# Fitting a minibinder to a lasso peptide B2 protein

The surface this binder covers runs from a helix bearing arginines, across hydrophobic strands, to a loop rich in proline. It belongs to the lasso peptide biosynthesis B2 protein from Actinomadura, and the binder is a helical miniprotein of 75 residues.

Target sequence: MNPRIRARLAAAGGAALARLRPHTIRAVLSLLRAGARPARRHEAEALCEDVLAVSLRAHGHAACLRRSLAVVLLGRMRGVWPTWCVGVLLAPPFTAHAWVEAEDAMVGERIDARFYGRLIRVAPSGDPASPRTCGRPAKRRGAHRRPCPSDSGGRAMRPRRPDGLR

Starting binder: MSKEEREKNYRELLEFIKLAAEDEGGGDEEDVKKFVREISEEYLEKFSEKSREEAKETLKDLLEFIEDDKYFEYF

The predicted pose of the binder on its target:
């Protein structure tokens, strides 16, 4: 397949994925990363360049979500996976930003990573489990039975509406 | 930025924040507000006094949006 056609398909796929809810995006990427090896930095840089070379819509800060998704899709077609990240710009108005990383470094962005807080990561398959700092386990079901220091003002973890509407 | 654009940006951001909070065992409104406050406190230390006041206004606006938009009631 022509390399430019592959990059165009990835750009179209990224634009389509960008229309989905974040939970769905993460689920799809978690499946797609299977069988790909971690991208090296120069590979991730080439992916970014190739996406930008075929898509005008992938340029600029506002296109960050579709651009980052196109990069990981193209990477998957080449058998590699850069880590896909979403975070928050730690400056008003606190906007979301999406990017890719390789070898623990942000790739293809002209921003200082210090100003971003990571929220979501989809790393290559086989990454170590997240460290359990501050006693936060990966399990969710057990949160009901764990008294928290802040529960003096809180309640049992059950969903409900704060304003009382049904 | 218009009110509609600001609210759209907040909803998009909150979906990612909620997803991140769920990974750590929580994702209700109080967990999201705590996360927003913690990030904002670290961020505020990096700014000049004037910029810090603007950031405090934006933080208040985001927290009020969380409470008023009823984003969490649709569950």
């Amino acid at each position: 397949m022509n390399p430019r056609i592959r990059a165009r398909l990835a750009a179209a796929g990224g634009a389509a994925l960008a229309r989905l809810r974040p939970h769905t995006i993460r689920a799809v990427l978690s499946l797609l990363r299977a069988g790909a090896r971690p991208a090296r930095r120069h590979e991730a840089e080439a992916l970014c360049e190739d996406v930008l070379a075929v898509s005008l819509r992938a340029h600029g800060h506002a296109a960050c979500l579709r651009r980052s998704l196109a990069v990981v899709l193209l990477g998957r077609m080449r058998g590699v996976w850069p880590t896909w990240c979403v975070g928050v710009l730690l400056a008003p108005p606190f906007t979301a930003h999406a990017w890719v990383e390789a070898e623990d470094a942000m790739v293809g962005e002209r921003i200082d990573a210090r100003f971003y807080g990571r929220l979501i990561r989809v790393a290559p398959s086989g990454d170590p489990a997240s460290p359990r700092t501050c006693g936060r386990p990966a399990k969710r079901r057990g949160a009901h039975r764990r008294p928290c220091p802040s529960d003096s003002g809180g309640r049992a973890m059950r969903p409900r509406r704060p304003d009382g509407l049904r | 930025m218009s009110k509609e654009e600001r609210e759209k940006n907040y909803r998009e951001l909150l979906e990612f924040i909620k997803l991140a909070a769920e990974d750590e065992g929580g994702g209700d409104e109080e967990d999201v507000k705590k996360f927003v406050r913690e990030i904002s406190e670290e961020y505020l230390e990096k700014f000049s006094e004037k910029s810090r006041e603007e950031a405090k206004e934006t933080l208040k606006d985001l927290l009020e949006f969380i409470e008023d938009d009823k984003y969490f009631e649709y569950f």

The binder's first helix lies against the target's helix around P22 and its strands around V86 and L119. The second and third helices meet the target's loop from L90 to F94. Every structure here, and every gain, loss or tie, is computed rather than measured. Each design makes one edit to the incumbent, the best binder so far.

## Aromatic side chains on the loop and strands

What does Y43M, in the binder's second helix, do? It leaves predicted binding about the same. Tyrosine rests against the target's L90, while methionine, in a shifted pose, touches both L90 and F94. A long, flexible hydrophobic side chain seems able to stand in for the ring, but the starting design remains the incumbent.

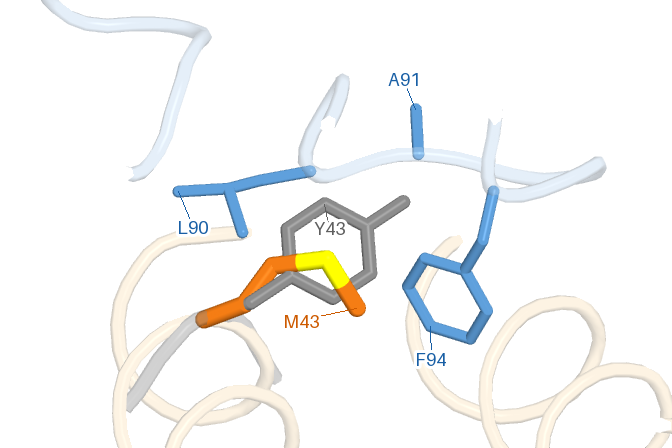
Y43M, with the old side chain in gray, the new one in orange, and the target's L90, A91 and F94 in blue. In every panel, a dashed line is a polar contact in that particular model; only those that persist from model to model count as bonds in the text.

How does F16W fare in the first helix? Predicted binding is stronger, and this design becomes the incumbent. Phenylalanine meets the target's P22 and V86; tryptophan keeps those partners and also reaches I25, W84 and I120. Its larger ring probably fills the hydrophobic space between helix and strands more completely. As the pose adjusts, binder E15 loses its salt bridge to target R21, and binder E24 forms one with target R132.

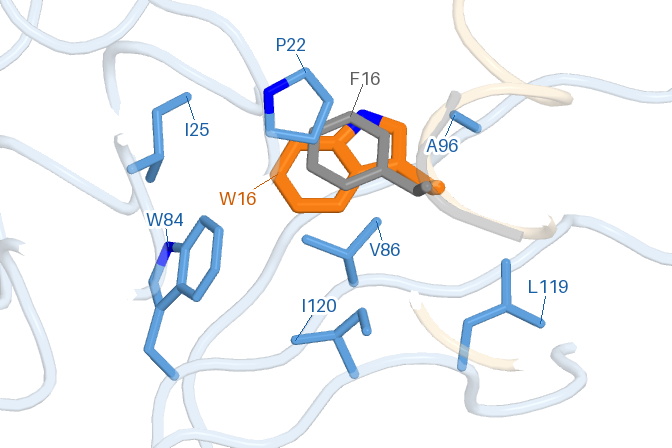
F16W among the target's P22, I25, W84, V86 and I120.

Does S51D, in the third helix, make a difference? Predicted binding is essentially unchanged, so the edit is not kept. Neither serine nor aspartate has a lasting contact with the target. The binder moves, bringing its A55 against target P92 and breaking the salt bridge between its E24 and target R132.

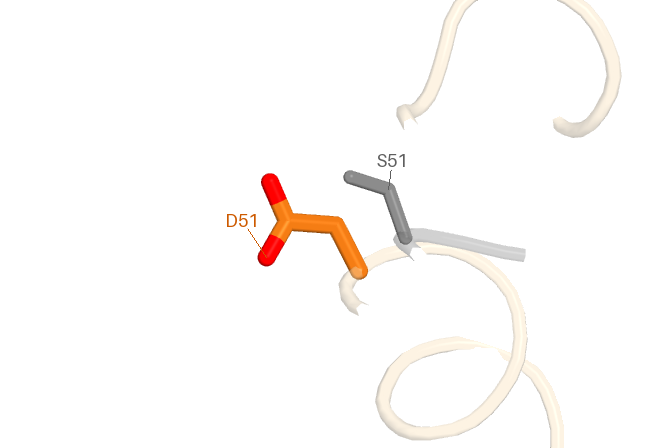
S51D, with no target residue near enough to be drawn.

What follows from L19K in the first helix? Predicted binding is far weaker, and the incumbent stands. Leucine sits among the target's P22, H23, R26 and I120. The lysine design cannot be placed reliably, so its contacts are unknown, but a positive charge would plausibly be unwelcome in a partly buried spot beside an arginine.

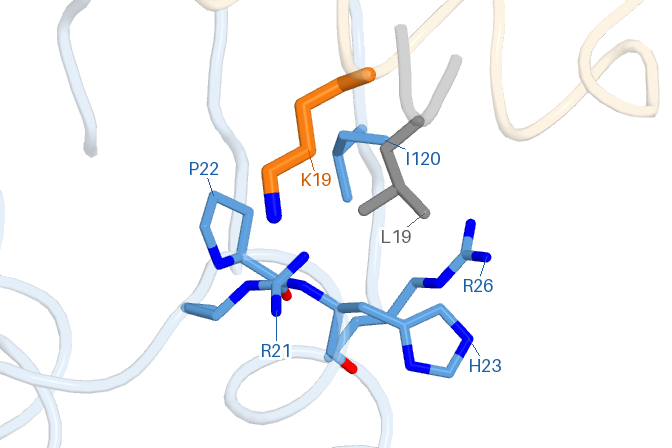
L19K laid onto the earlier design's pose, near the target's P22, H23, R26 and I120.

## Around the target's proline-rich loop

What about F47Y, in the loop after the binder's second helix? It gives stronger predicted binding and joins W16 in the incumbent. Phenylalanine lies against the target's F115, whereas tyrosine only grazes L90 and A91. In the new pose, binder E42 meets target L90 and binder Y43 meets target P92, while binder L13 leaves target F94 and the salt bridge from binder E24 disappears. The benefit may come from this repositioning, since the new tyrosine's own contacts explain little.

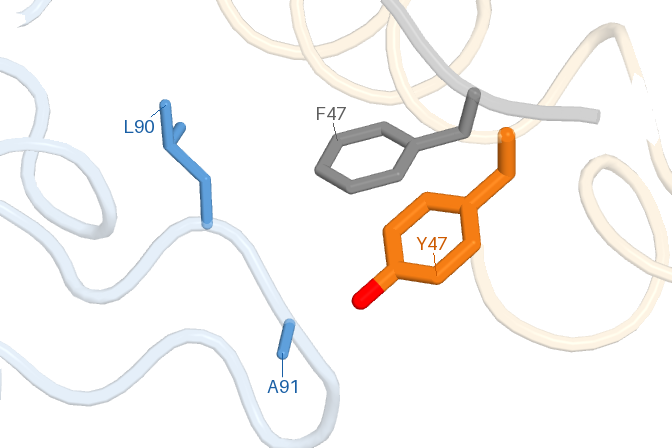
F47Y beside the target's L90 and A91.

How does the second helix respond to E42G? The design has weaker predicted binding and is set aside. Glutamate leans on the target's L90, and glycine has no side chain to do so. Binder I39 also leaves target V88, and binder K46 loses both its contact with target L90 and its hydrogen bond to the backbone of target R114. Besides removing packing, glycine may loosen the helix.

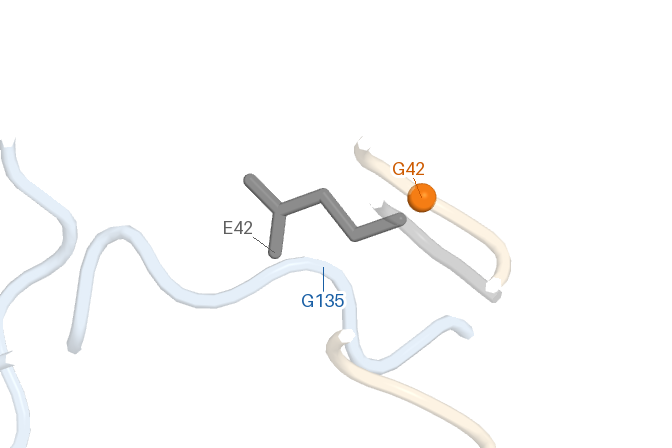
E42G, shown with the target's G135.

What happens with L59F in the third helix? Predicted binding weakens, so leucine stays. Both side chains touch the target's F94, and the ring finds no new partner. Binder E24 gains a contact with target R136, while binder K46 again lets go of target L90 and R114. The bulkier, flatter side chain may simply fit less well.

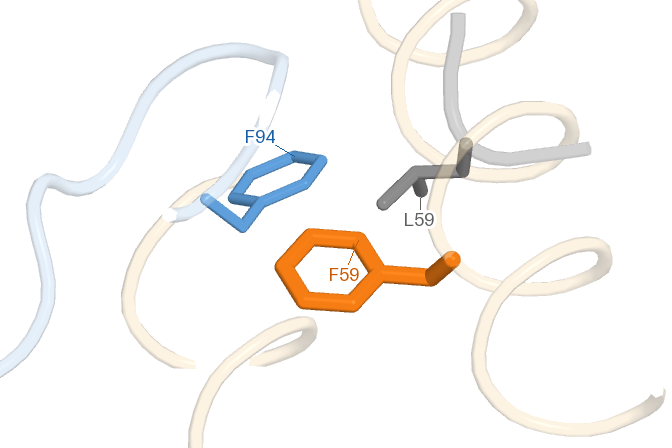
L59F next to the target's F94.

And L62V, a turn further along that helix? Predicted binding is much weaker, and the edit is dropped. Valine touches the target's F94 just as leucine does, and binder K46 loses the same contacts as in the previous design. These changes hardly explain so large a fall. Valine is shorter and less suited to helices, so it may support the target's ring less snugly.

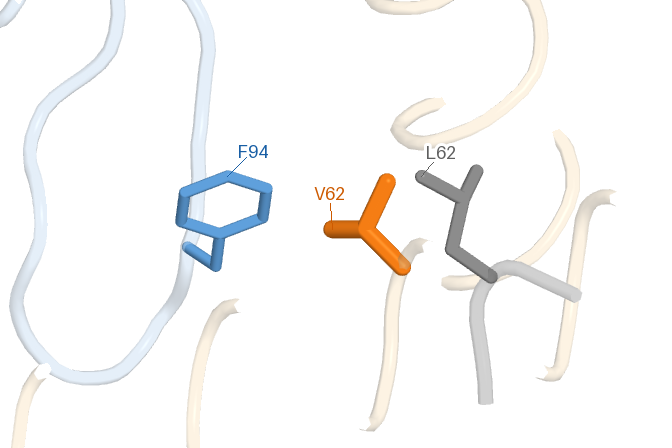
L62V next to the target's F94.

What does S51D do now that the incumbent carries Y47? This time predicted binding is stronger, and D51 is carried forward. Position 51 still makes no persistent contact with the target, so contacts do not explain the gain, though longer-range electrostatics or helix stability might. Binder K46 loses target L90 and R114 here too, which cautions against blaming the preceding setbacks on that loss alone. An edit that is neutral in one background can matter in another.

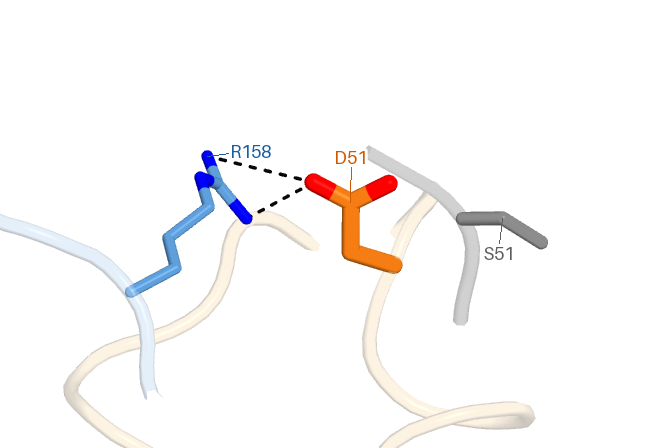
S51D, shown with the target's R158.

How does Y43A, in the second helix, compare with this incumbent? Its predicted binding is far weaker, so tyrosine is retained. By now the ring spans the target's L90, A91, P92 and F94, of which alanine reaches only L90. Binder L62 also parts from target F94, and new contacts elsewhere, such as binder A55 with target P92, evidently do not compensate. Since methionine is tolerated in the starting design, the likely need is for hydrophobic bulk, aromatic or otherwise.

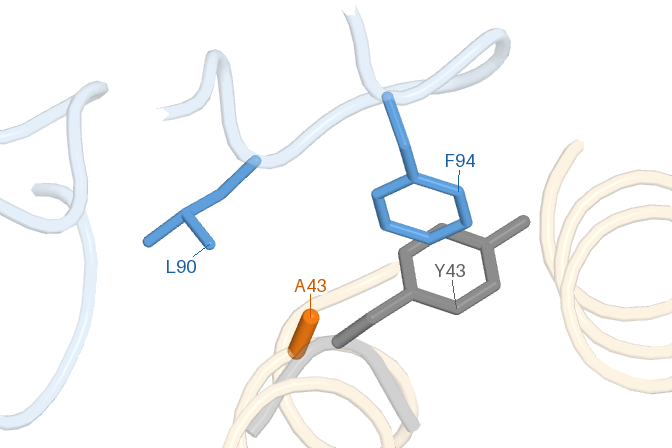
Y43A with the target's L90 and F94.

## The target's helix and the rim of the interface

What comes of L19N in the first helix? Weaker predicted binding, which leaves the incumbent in place. Asparagine keeps leucine's contacts with the target's P22, R26 and I120, loses H23, and adds hydrogen bonding to R26. Binder W16 also reaches target L65. Taken with the lysine result, this suggests that the site prefers a nonpolar side chain: new hydrogen bonds need not repay the cost of taking an amide out of water.

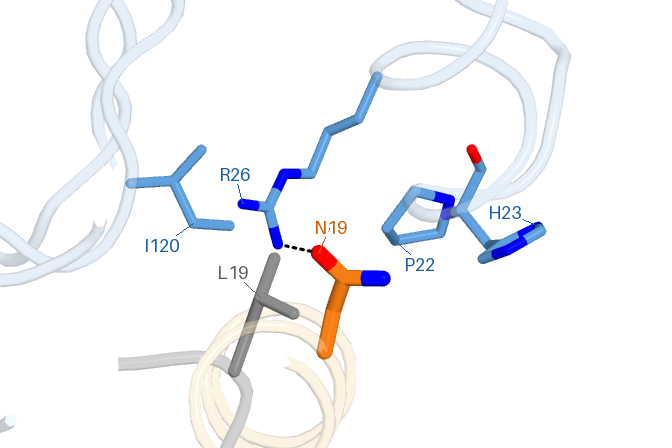
L19N among the target's P22, H23, R26 and I120.

What if E42R reverses a charge on the second helix? Predicted binding becomes far weaker, and glutamate stays. Arginine gives up the contact with the target's L90 and settles on no other partner, while binder L62 comes away from target F94. Glycine and arginine thus lose the same packing at position 42. Arginine may additionally be repelled by a target already rich in positive charge.

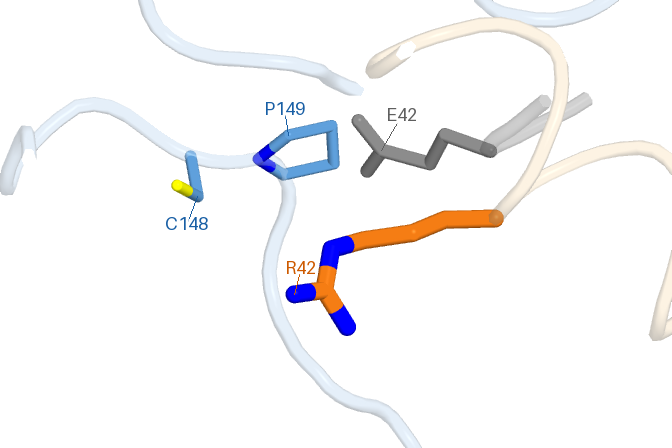
E42R, shown with the target's C148 and P149.

Where does F35M, earlier in the same helix, lead? To stronger predicted binding and a new incumbent, which also holds W16, Y47 and D51. Phenylalanine and methionine both lie against the target's R136, and although the pose shifts, no contact is gained or lost. Methionine's flexibility may allow an easier fit, but the contacts leave the cause open.

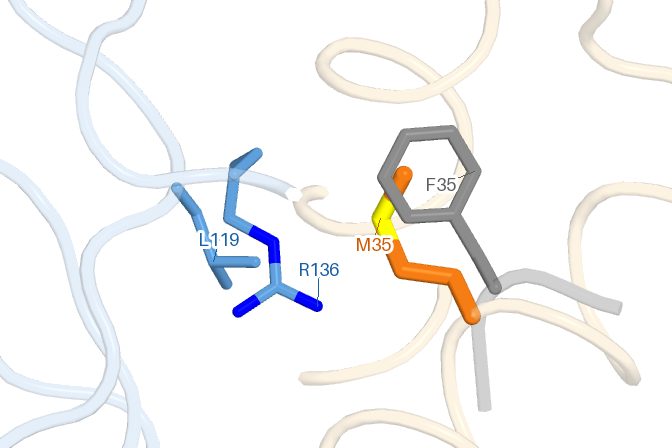
F35M near the target's L119 and R136.

What is the effect of Y47L in the binder's loop? Predicted binding is much weaker, so tyrosine remains. In the incumbent it rests on the target's P159, whereas leucine finds no stable contact. Binder M35 also loses target R136, though binder T58 gains target F94. Tyrosine outperforms both phenylalanine and leucine here, which suggests that its reach or its hydroxyl matters more than hydrophobicity alone.

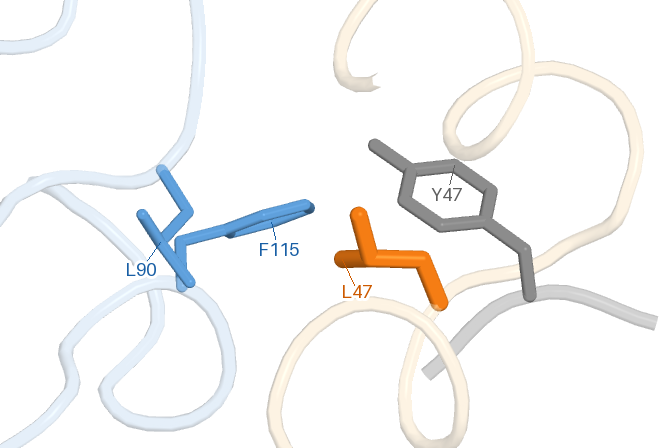
Y47L with the target's L90 and F115.

## Along the binder's first helix

How does E15Y turn out? The design is far weaker in predicted binding and is not adopted. Glutamate touches the target's P22, and tyrosine touches R21 as well. Elsewhere, binder L13 and T58 gain target F94, while binder L62 loses it and binder M35 leaves target R136. Removing a negative charge near target R21 may be costly even though the incumbent has no salt bridge there.

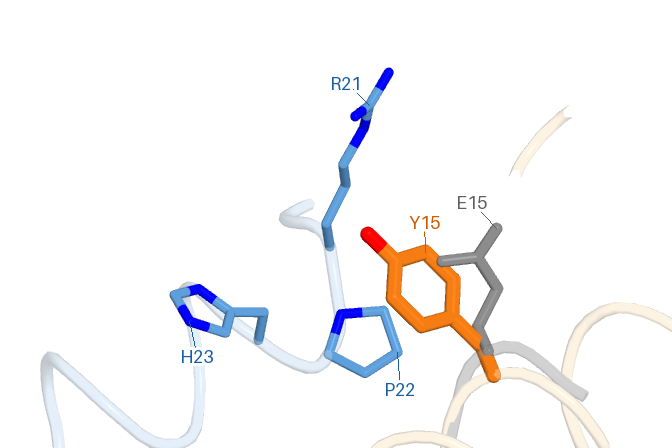
E15Y beside the target's R21, P22 and H23.

What does L13I, an exchange of isomers, bring? Much weaker predicted binding, and the incumbent is unchanged. Leucine sits on the target's V88 and A96, and isoleucine adds F94 and T95. However, binder I39, Y43 and L62 lose their respective contacts with target V88, A91 and F94. Isoleucine branches closer to the backbone, which may nudge the other helices out of position, so extra contacts at the edited site can mislead.

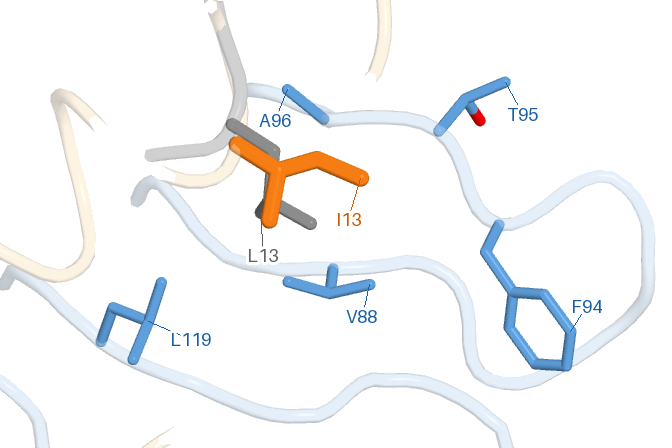
L13I among the target's V88, F94, T95 and A96.

## The interface as a whole

The best design combines F16W, F35M, F47Y and S51D. Its predicted binding is far stronger than that of the starting design, and its interface is modelled with confidence.

Final binder: MSKEEREKNYRELLEWIKLAAEDEGGGDEEDVKKMVREISEEYLEKYSEKDREEAKETLKDLLEFIEDDKYFEYF

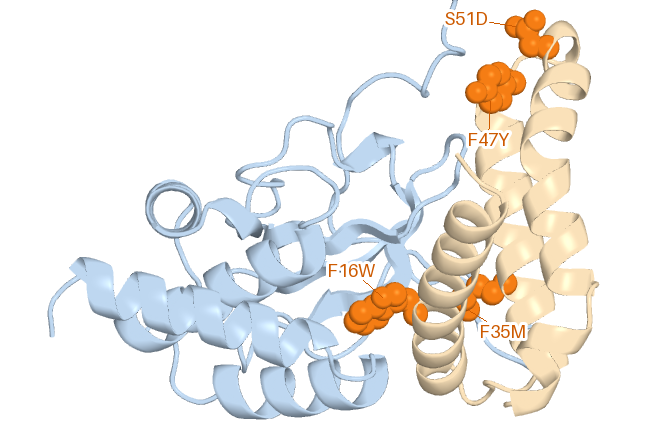
The final complex, with the target in pale blue, the binder in pale orange and the side chains that differ from the start as orange spheres.

The predictions favor a first helix that presents a hydrophobic face to the target's helix and strands, with tryptophan at position 16 and leucines at 13 and 19. Alongside them, binder I17 and A20 cover target L119, and binder D23 forms a salt bridge with target R26, though these positions are untested. Against the target's proline-rich loop, the predictions favor a large side chain such as tyrosine at binder position 43, with leucines at 59 and 62 meeting target F94.

Around that core, the preferred binder residues are methionine at 35, tyrosine at 47, glutamate at 15 and 42 and, once Y47 is present, aspartate at 51, an acidic pattern consistent with this arginine-rich target. The changes to avoid, by these predictions, are polar or positive side chains at 19, loss of bulk at 43, loss of either glutamate, leucine at 47, phenylalanine at 59, and branching next to the backbone at 13 or 62.